The target, a bacterial cysteine methyltransferase, has the sequence: MKEPNERYRNFFHDVYEVVRLIPPGRVSTYGAIAGYLGSRQGARTVGWAMQAAHALSGPEYVPCHRVINRLGVLTGKQFFGSPTAMQEALEAEGVPIIDDQVQDFAQRFWDPSTELQA

The starting design, a 92-residue minibinder, has the sequence: NYYSYYYSYYLYKKFLELLIELGELLEQVMNEEELEEVDELVDSSDFWEELEQQLKQKKQNGKKITKKKKKKLKKAIETVKEIKEVRKEMQQ

The two are predicted to dock like this:
Amino acid sequence: MKEPNERYRNFFHDVYEVVRLIPPGRVSTYGAIAGYLGSRQGARTVGWAMQAAHALSGPEYVPCHRVINRLGVLTGKQFFGSPTAMQEALEAEGVPIIDDQVQDFAQRFWDPSTELQA
Amino acid sequence: NYYSYYYSYYLYKKFLELLIELGELLEQVMNEEELEEVDELVDSSDFWEELEQQLKQKKQNGKKITKKKKKKLKKAIETVKEIKEVRKEMQQ
């Protein structure tokens, strides 16, 4: 029978829940989130979820600015309202950005696989 | 704006359903190595253009492609094009 679209829909929901848990001043990556969720869909579907999440607001808000690529680069900045909006959001949380790169990335990195273990 | 809010939510839901459909189609027409290449594109500003080109190339290759798989590739390409149009409208 057909359950494949339910798998993807559940995955998008799970991605949103994980991203909402990233604290201000911390960042995570597409790959780390995909790995935590045990996803065969990979980093691409986390990236897709972030593109869709920009339409969410209020109680459904997803802090998309806290998700970056594995090198600490703000590759997602093109989906924000201006070329500097992603950087400005991170800087407002005390995350220093130089040349689209998160500074002190190792200290800022929030890996849900380690951060969400009880 | 009341109409603006509802139209934005409509676009979001349409975008989400297109992404779900595309994910299913890619799993049906690509192997794990090809999907890993798609994962590498997630950082790219031209992701949707590059994905569309890869699907078109795969459809046009002279290798053994079943009629069923060719139809799925055609649908995947159409889905990517529709995603690009919806994204463009969402950025208004």

The site is largely helical. Binder helix 1 covers target Y8, F12, W48 and A52, with salt bridges to R7 and R9. Helix 2 meets target R44 and N69, helix 3 meets W48 and Q51, and helix 4 reaches F79. All structures and binding effects are computed rather than measured, and may be mistaken. Each trial makes substitutions in the template, the best binder so far.

## Trial 1

Once D to A at position 39, R to Q at 87 and Q to I at 91 are made, the binder is predicted to grip more loosely than the template. Binder D39 forms a salt bridge with target R44 and a hydrogen bond to its backbone; alanine supplies neither. Binder Q87 keeps the arginine's contacts and I91 gains packing against target F79, so the lost carboxylate is the likeliest cause, though it is not tested alone.

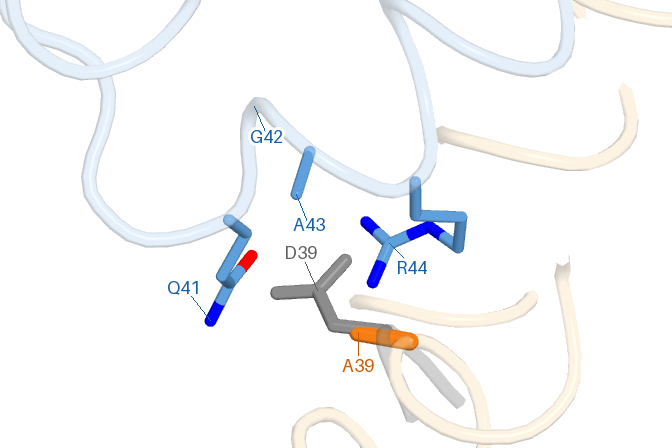
D to A at position 39 beside target G42, A43 and R44, with the old side chain gray, the new one orange and target residues blue. These views use one predicted model apiece and draw its polar contacts as dashes; only those that persist from model to model count as bonds in the text.

## Trial 2

For L to A at position 16, predicted binding worsens. Alanine still touches target F12, but probably covers less of the ring than leucine. Elsewhere, the salt bridge between binder E17 and target R9 disappears.

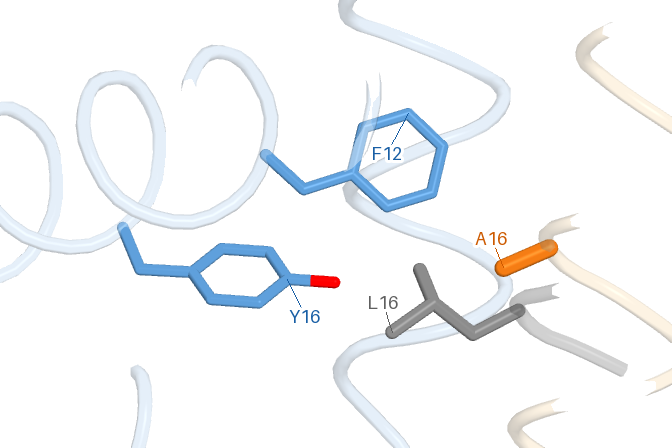
L to A at position 16, with target F12 and Y16.

## Trial 3

In the variant with Y to W at position 12, L to M at 26 and R to K at 87, binding is expected to decrease. Binder W12 retains its packing and adds a hydrogen bond to the backbone of target A52, while M26 still meets target W48. Binder K87, however, largely loses the arginine's contacts with target Q51 and F79, which may outweigh the new bond.

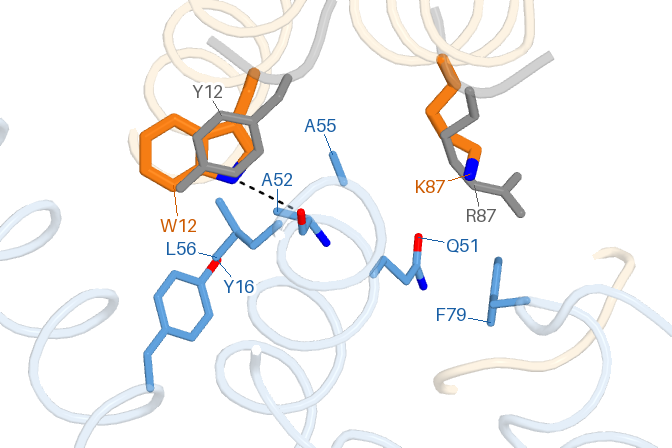
Y to W at position 12 and R to K at 87, with target Q51, A52, L56 and F79.

## Trial 4

With Q to L at position 91 in place, predicted binding rises sharply. Glutamine only grazes target F79, whereas leucine packs against it, suggesting that this aromatic patch prefers a nonpolar partner. Binder D43 also gains backbone hydrogen bonds at target N69 and R70 and a salt bridge to R70, although binder R87 loses its hydrogen bond to target Q51. This variant becomes the template.

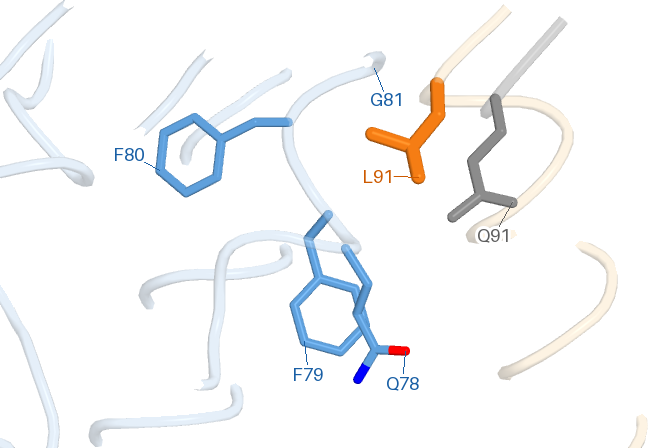
Q to L at position 91, with target Q78, F79, F80 and G81.

## Trial 5

Once L to F at position 19 is made, the modelled grip loosens. Leucine lies against target F12 and W48, and phenylalanine additionally reaches Q51 and A52. Meanwhile binder F15 loses target Q51 and binder Y12 loses target A55, so the larger ring may displace its neighbors.

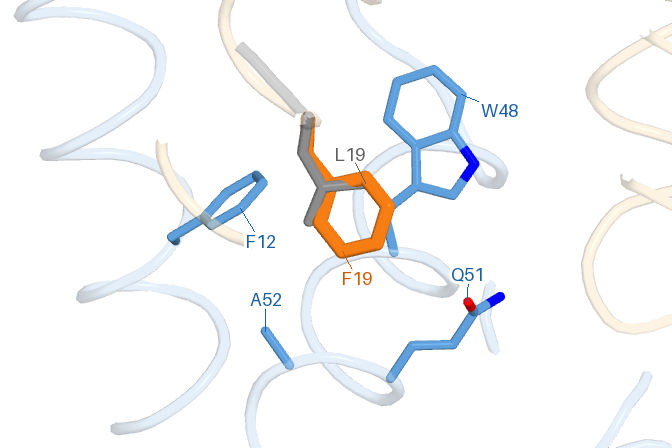
L to F at position 19, with target F12, W48, Q51 and A52.

## Trial 6

For T to K at position 79 and R to I at 87, predicted binding improves. Binder position 79 has no stable target contact before or after. At 87, isoleucine keeps the packing against target F79 without bringing a charge to that hydrophobic surface. This plausibly explains the gain, though the effects are not separated. Both substitutions enter the template.

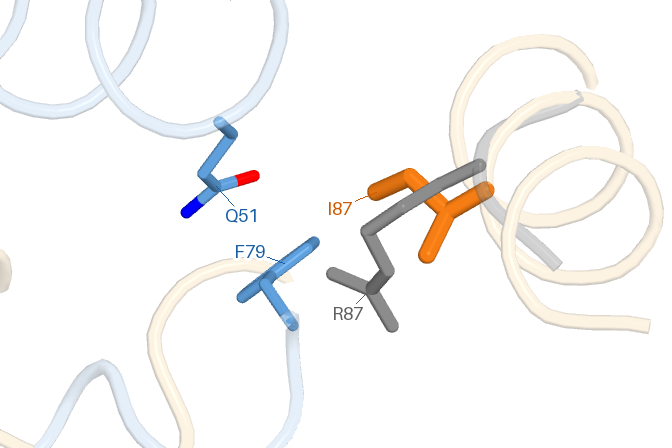
R to I at position 87, with target Q51 and F79.

## Trial 7

In the variant with E to Q at position 24 and E to L at 27, binding is expected to decrease greatly. In the template, E24 hydrogen-bonds to the backbone of target N5, and E27 forms a salt bridge with target R7 and a hydrogen bond with Y8. Leucine can make neither of E27's bonds, a possible cause, but the variant cannot be placed reliably, so its contacts are unknown.

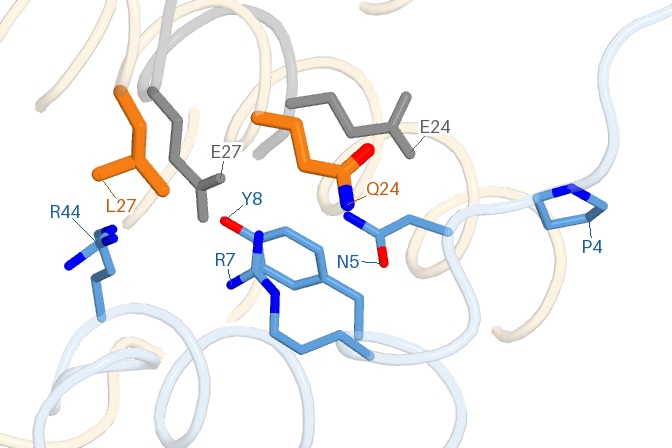
E to L at position 27 and E to Q at 24, overlaid on the template's pose near target N5, R7 and Y8.

## Trial 8

With D to N at position 39, I to A at 87 and M to K at 90 in place, predicted binding falls steeply. The substitutions remove the charge paired with target R44, shorten the side chain on target F79 and put a charge where methionine meets target A55. Any could contribute, and the variant's bound arrangement is too uncertain to distinguish them.

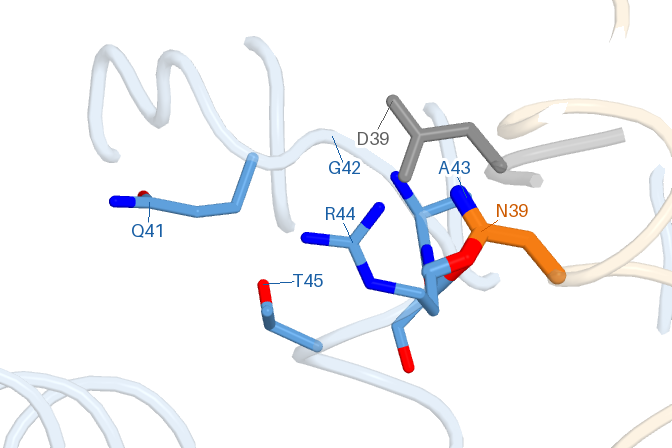
D to N at position 39, with target G42, A43 and R44.

## Trial 9

Once Y to F at position 12 and D to M at 39 are made, the binder is predicted to hold less tightly. Binder F12 keeps the tyrosine's partners and adds target A53. Binder M39 still lies against target R44 but loses the salt bridge and the hydrogen bonds to the A43 and R44 backbone. Together with trials 1 and 8, this suggests that aspartate suits the position.

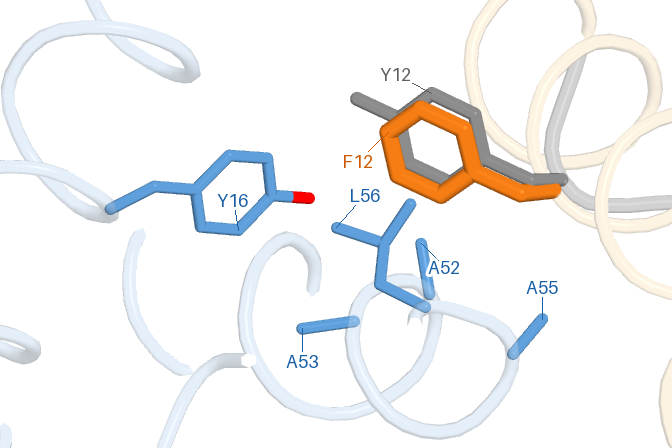
Y to F at position 12, with target Y16, A52, A53 and L56.

## Trial 10

For L to W at position 16 and L to V at 35, predicted binding worsens greatly. Tryptophan extends beyond target F12 to R9 and Y16, while binder Y12 loses its own contact with target Y16. The shorter V35 scarcely reaches target R44. Crowding at 16, lost packing at 35 or both could be responsible.

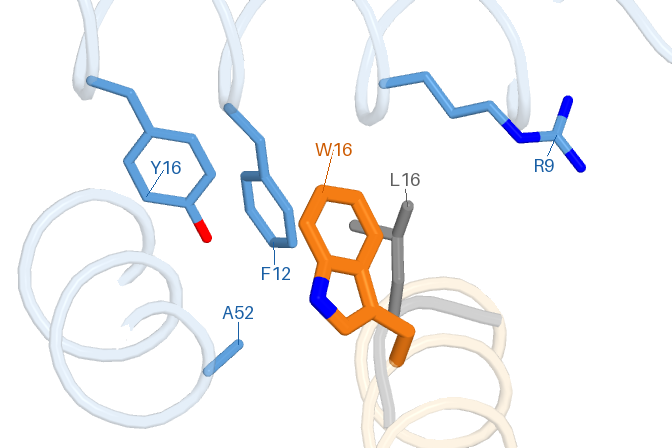
L to W at position 16, with target R9, F12 and Y16.

## Trial 11

In the variant with E to D at position 17, E to I at 24 and K to M at 84, binding is expected to increase. Binder D17 preserves the salt bridge to target R9. I24 trades a hydrogen bond to the backbone of target N5 for packing against P4 and Y8. M84 settles against target F79, where lysine had no lasting contact, as binder I87 and L91 leave that ring and I87 moves to target H54 and A55. Broader nonpolar coverage probably helps, though no single substitution can be credited. All three enter the template.

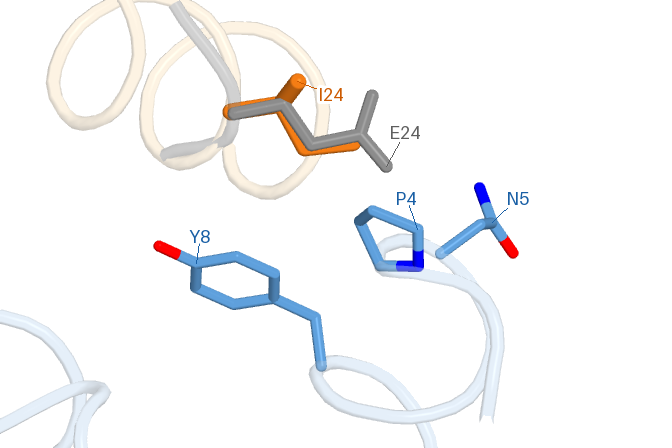
E to I at position 24, with target P4, N5 and Y8.

## Trial 12

With Y to H at position 12, L to F at 19 and Q to D at 57 in place, predicted binding falls. Binder H12 keeps the tyrosine's packing and adds a hydrogen bond to target Y16, while position 57 makes no stable contact either way. Binder F19 again extends to target Q51 and A52, and its showing alone in trial 5 makes it the likeliest cause.

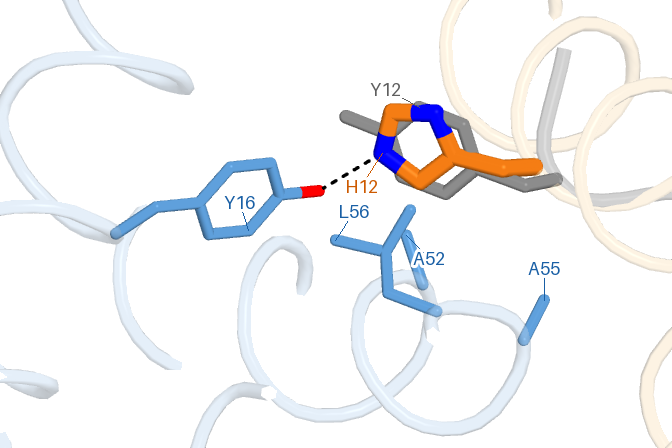
Y to H at position 12, with target Y16, A52 and L56.

## Trial 13

Once L to F at position 35, I to L at 87 and L to D at 91 are made, the modelled grip is far looser. Binder F35 still meets target R44, and position 87 shifts from target H54 and A55 to F79. Binder L91 rests against target H54, F80 and G81, whereas D91 only brushes F80. A short, charged side chain probably suits this patch poorly, consistent with trial 4.

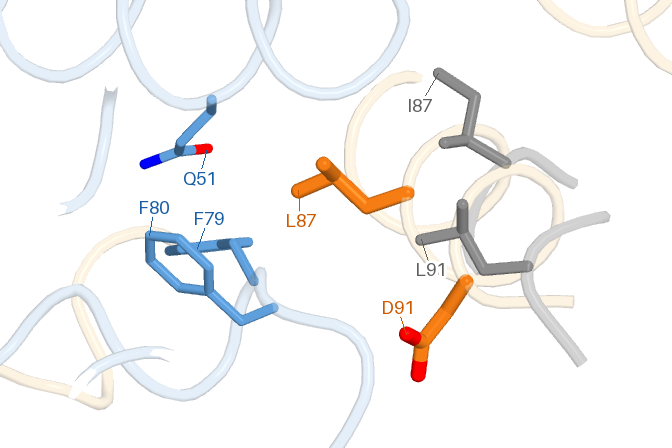
L to D at position 91 and I to L at 87 near target F79 and F80, with the template overlaid on the new pose.

## Trial 14

For E to Q at position 37, predicted binding roughly holds. Neither side chain makes a lasting target contact, so this charge appears to matter little. The template is retained.

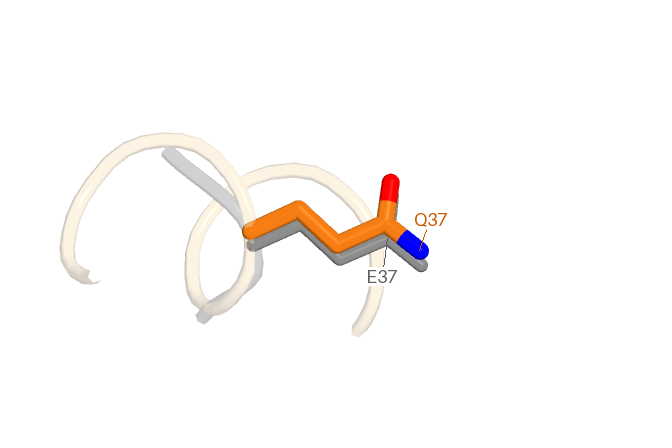
E to Q at position 37, with no target residue close enough to draw.

## Trial 15

In the variant with S to G at position 8 and Y to H at 12, binding is expected to stay about level. Binder position 8 only grazes target A55 in either form. H12 keeps the packing against target Y16, A52 and L56 and hydrogen-bonds to Y16, while binder Y9 loses target L56. Histidine thus seems tolerated, which further implicates F19 in trial 12. The template is unchanged.

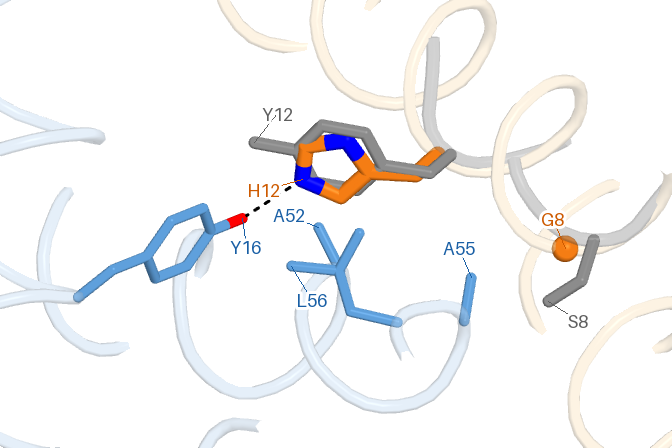
Y to H at position 12 and S to G at 8, with target Y16, A52, A55 and L56.

## Trial 16

With L to V at position 35, V to I at 38 and K to A at 88 in place, predicted binding falls sharply. Binder I38 maintains contact with target R44, but V35 nearly loses it, as in trial 10. Alanine at 88 removes the lysine's hydrogen bond to the backbone of target Q78. Either loss may contribute.

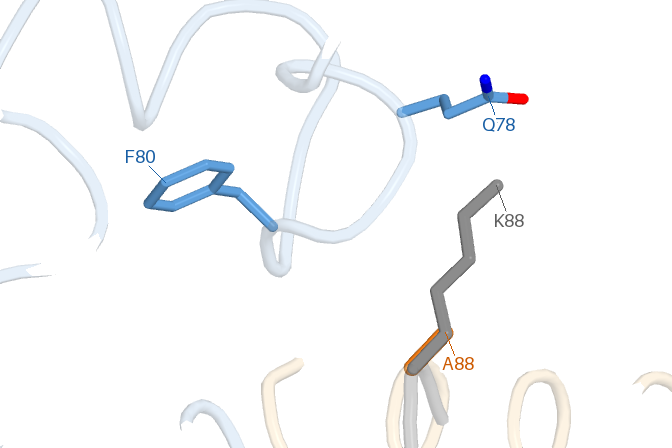
K to A at position 88, with target Q78 and F80.

## The resulting design

The best design is the template from trial 11, predicted to bind far better than the start. It carries E to D at position 17, E to I at 24, T to K at 79, K to M at 84, R to I at 87 and Q to L at 91.

Its sequence is: NYYSYYYSYYLYKKFLDLLIELGILLEQVMNEEELEEVDELVDSSDFWEELEQQLKQKKQNGKKITKKKKKKLKKAIEKVKEIMEVIKEMLQ

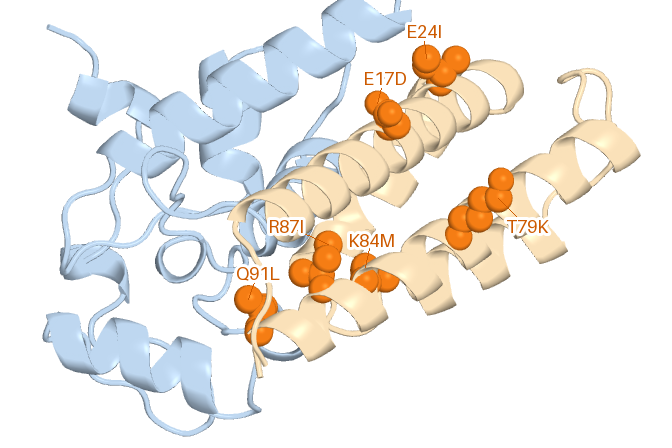
The final complex, with the target pale blue, the binder pale orange and side chains that differ from the start as orange spheres.

The predictions favor nonpolar side chains at binder positions 84, 87 and 91, facing target H54, A55 and F79 to G81, with the clearest evidence for leucine at 91. On helix 1 they favor leucines at 16 and 19 against target F12 and W48, an aromatic ring at 12 and probably isoleucine at 24. Binder F15, I20, F47 and W48 also line the interface but remain untested.

Around this packing, the favored designs pair binder acids at 17, 27, 39 and 43 with target R9, R7, R44 and R70, respectively, and retain binder L35 and K88. The predictions argue against alanine at 16 and phenylalanine at 19. On the weaker evidence of combined substitutions, they also disfavor tryptophan at 16, loss of the acid at 27 or 39, a shorter side chain at 35 and aspartate at 91.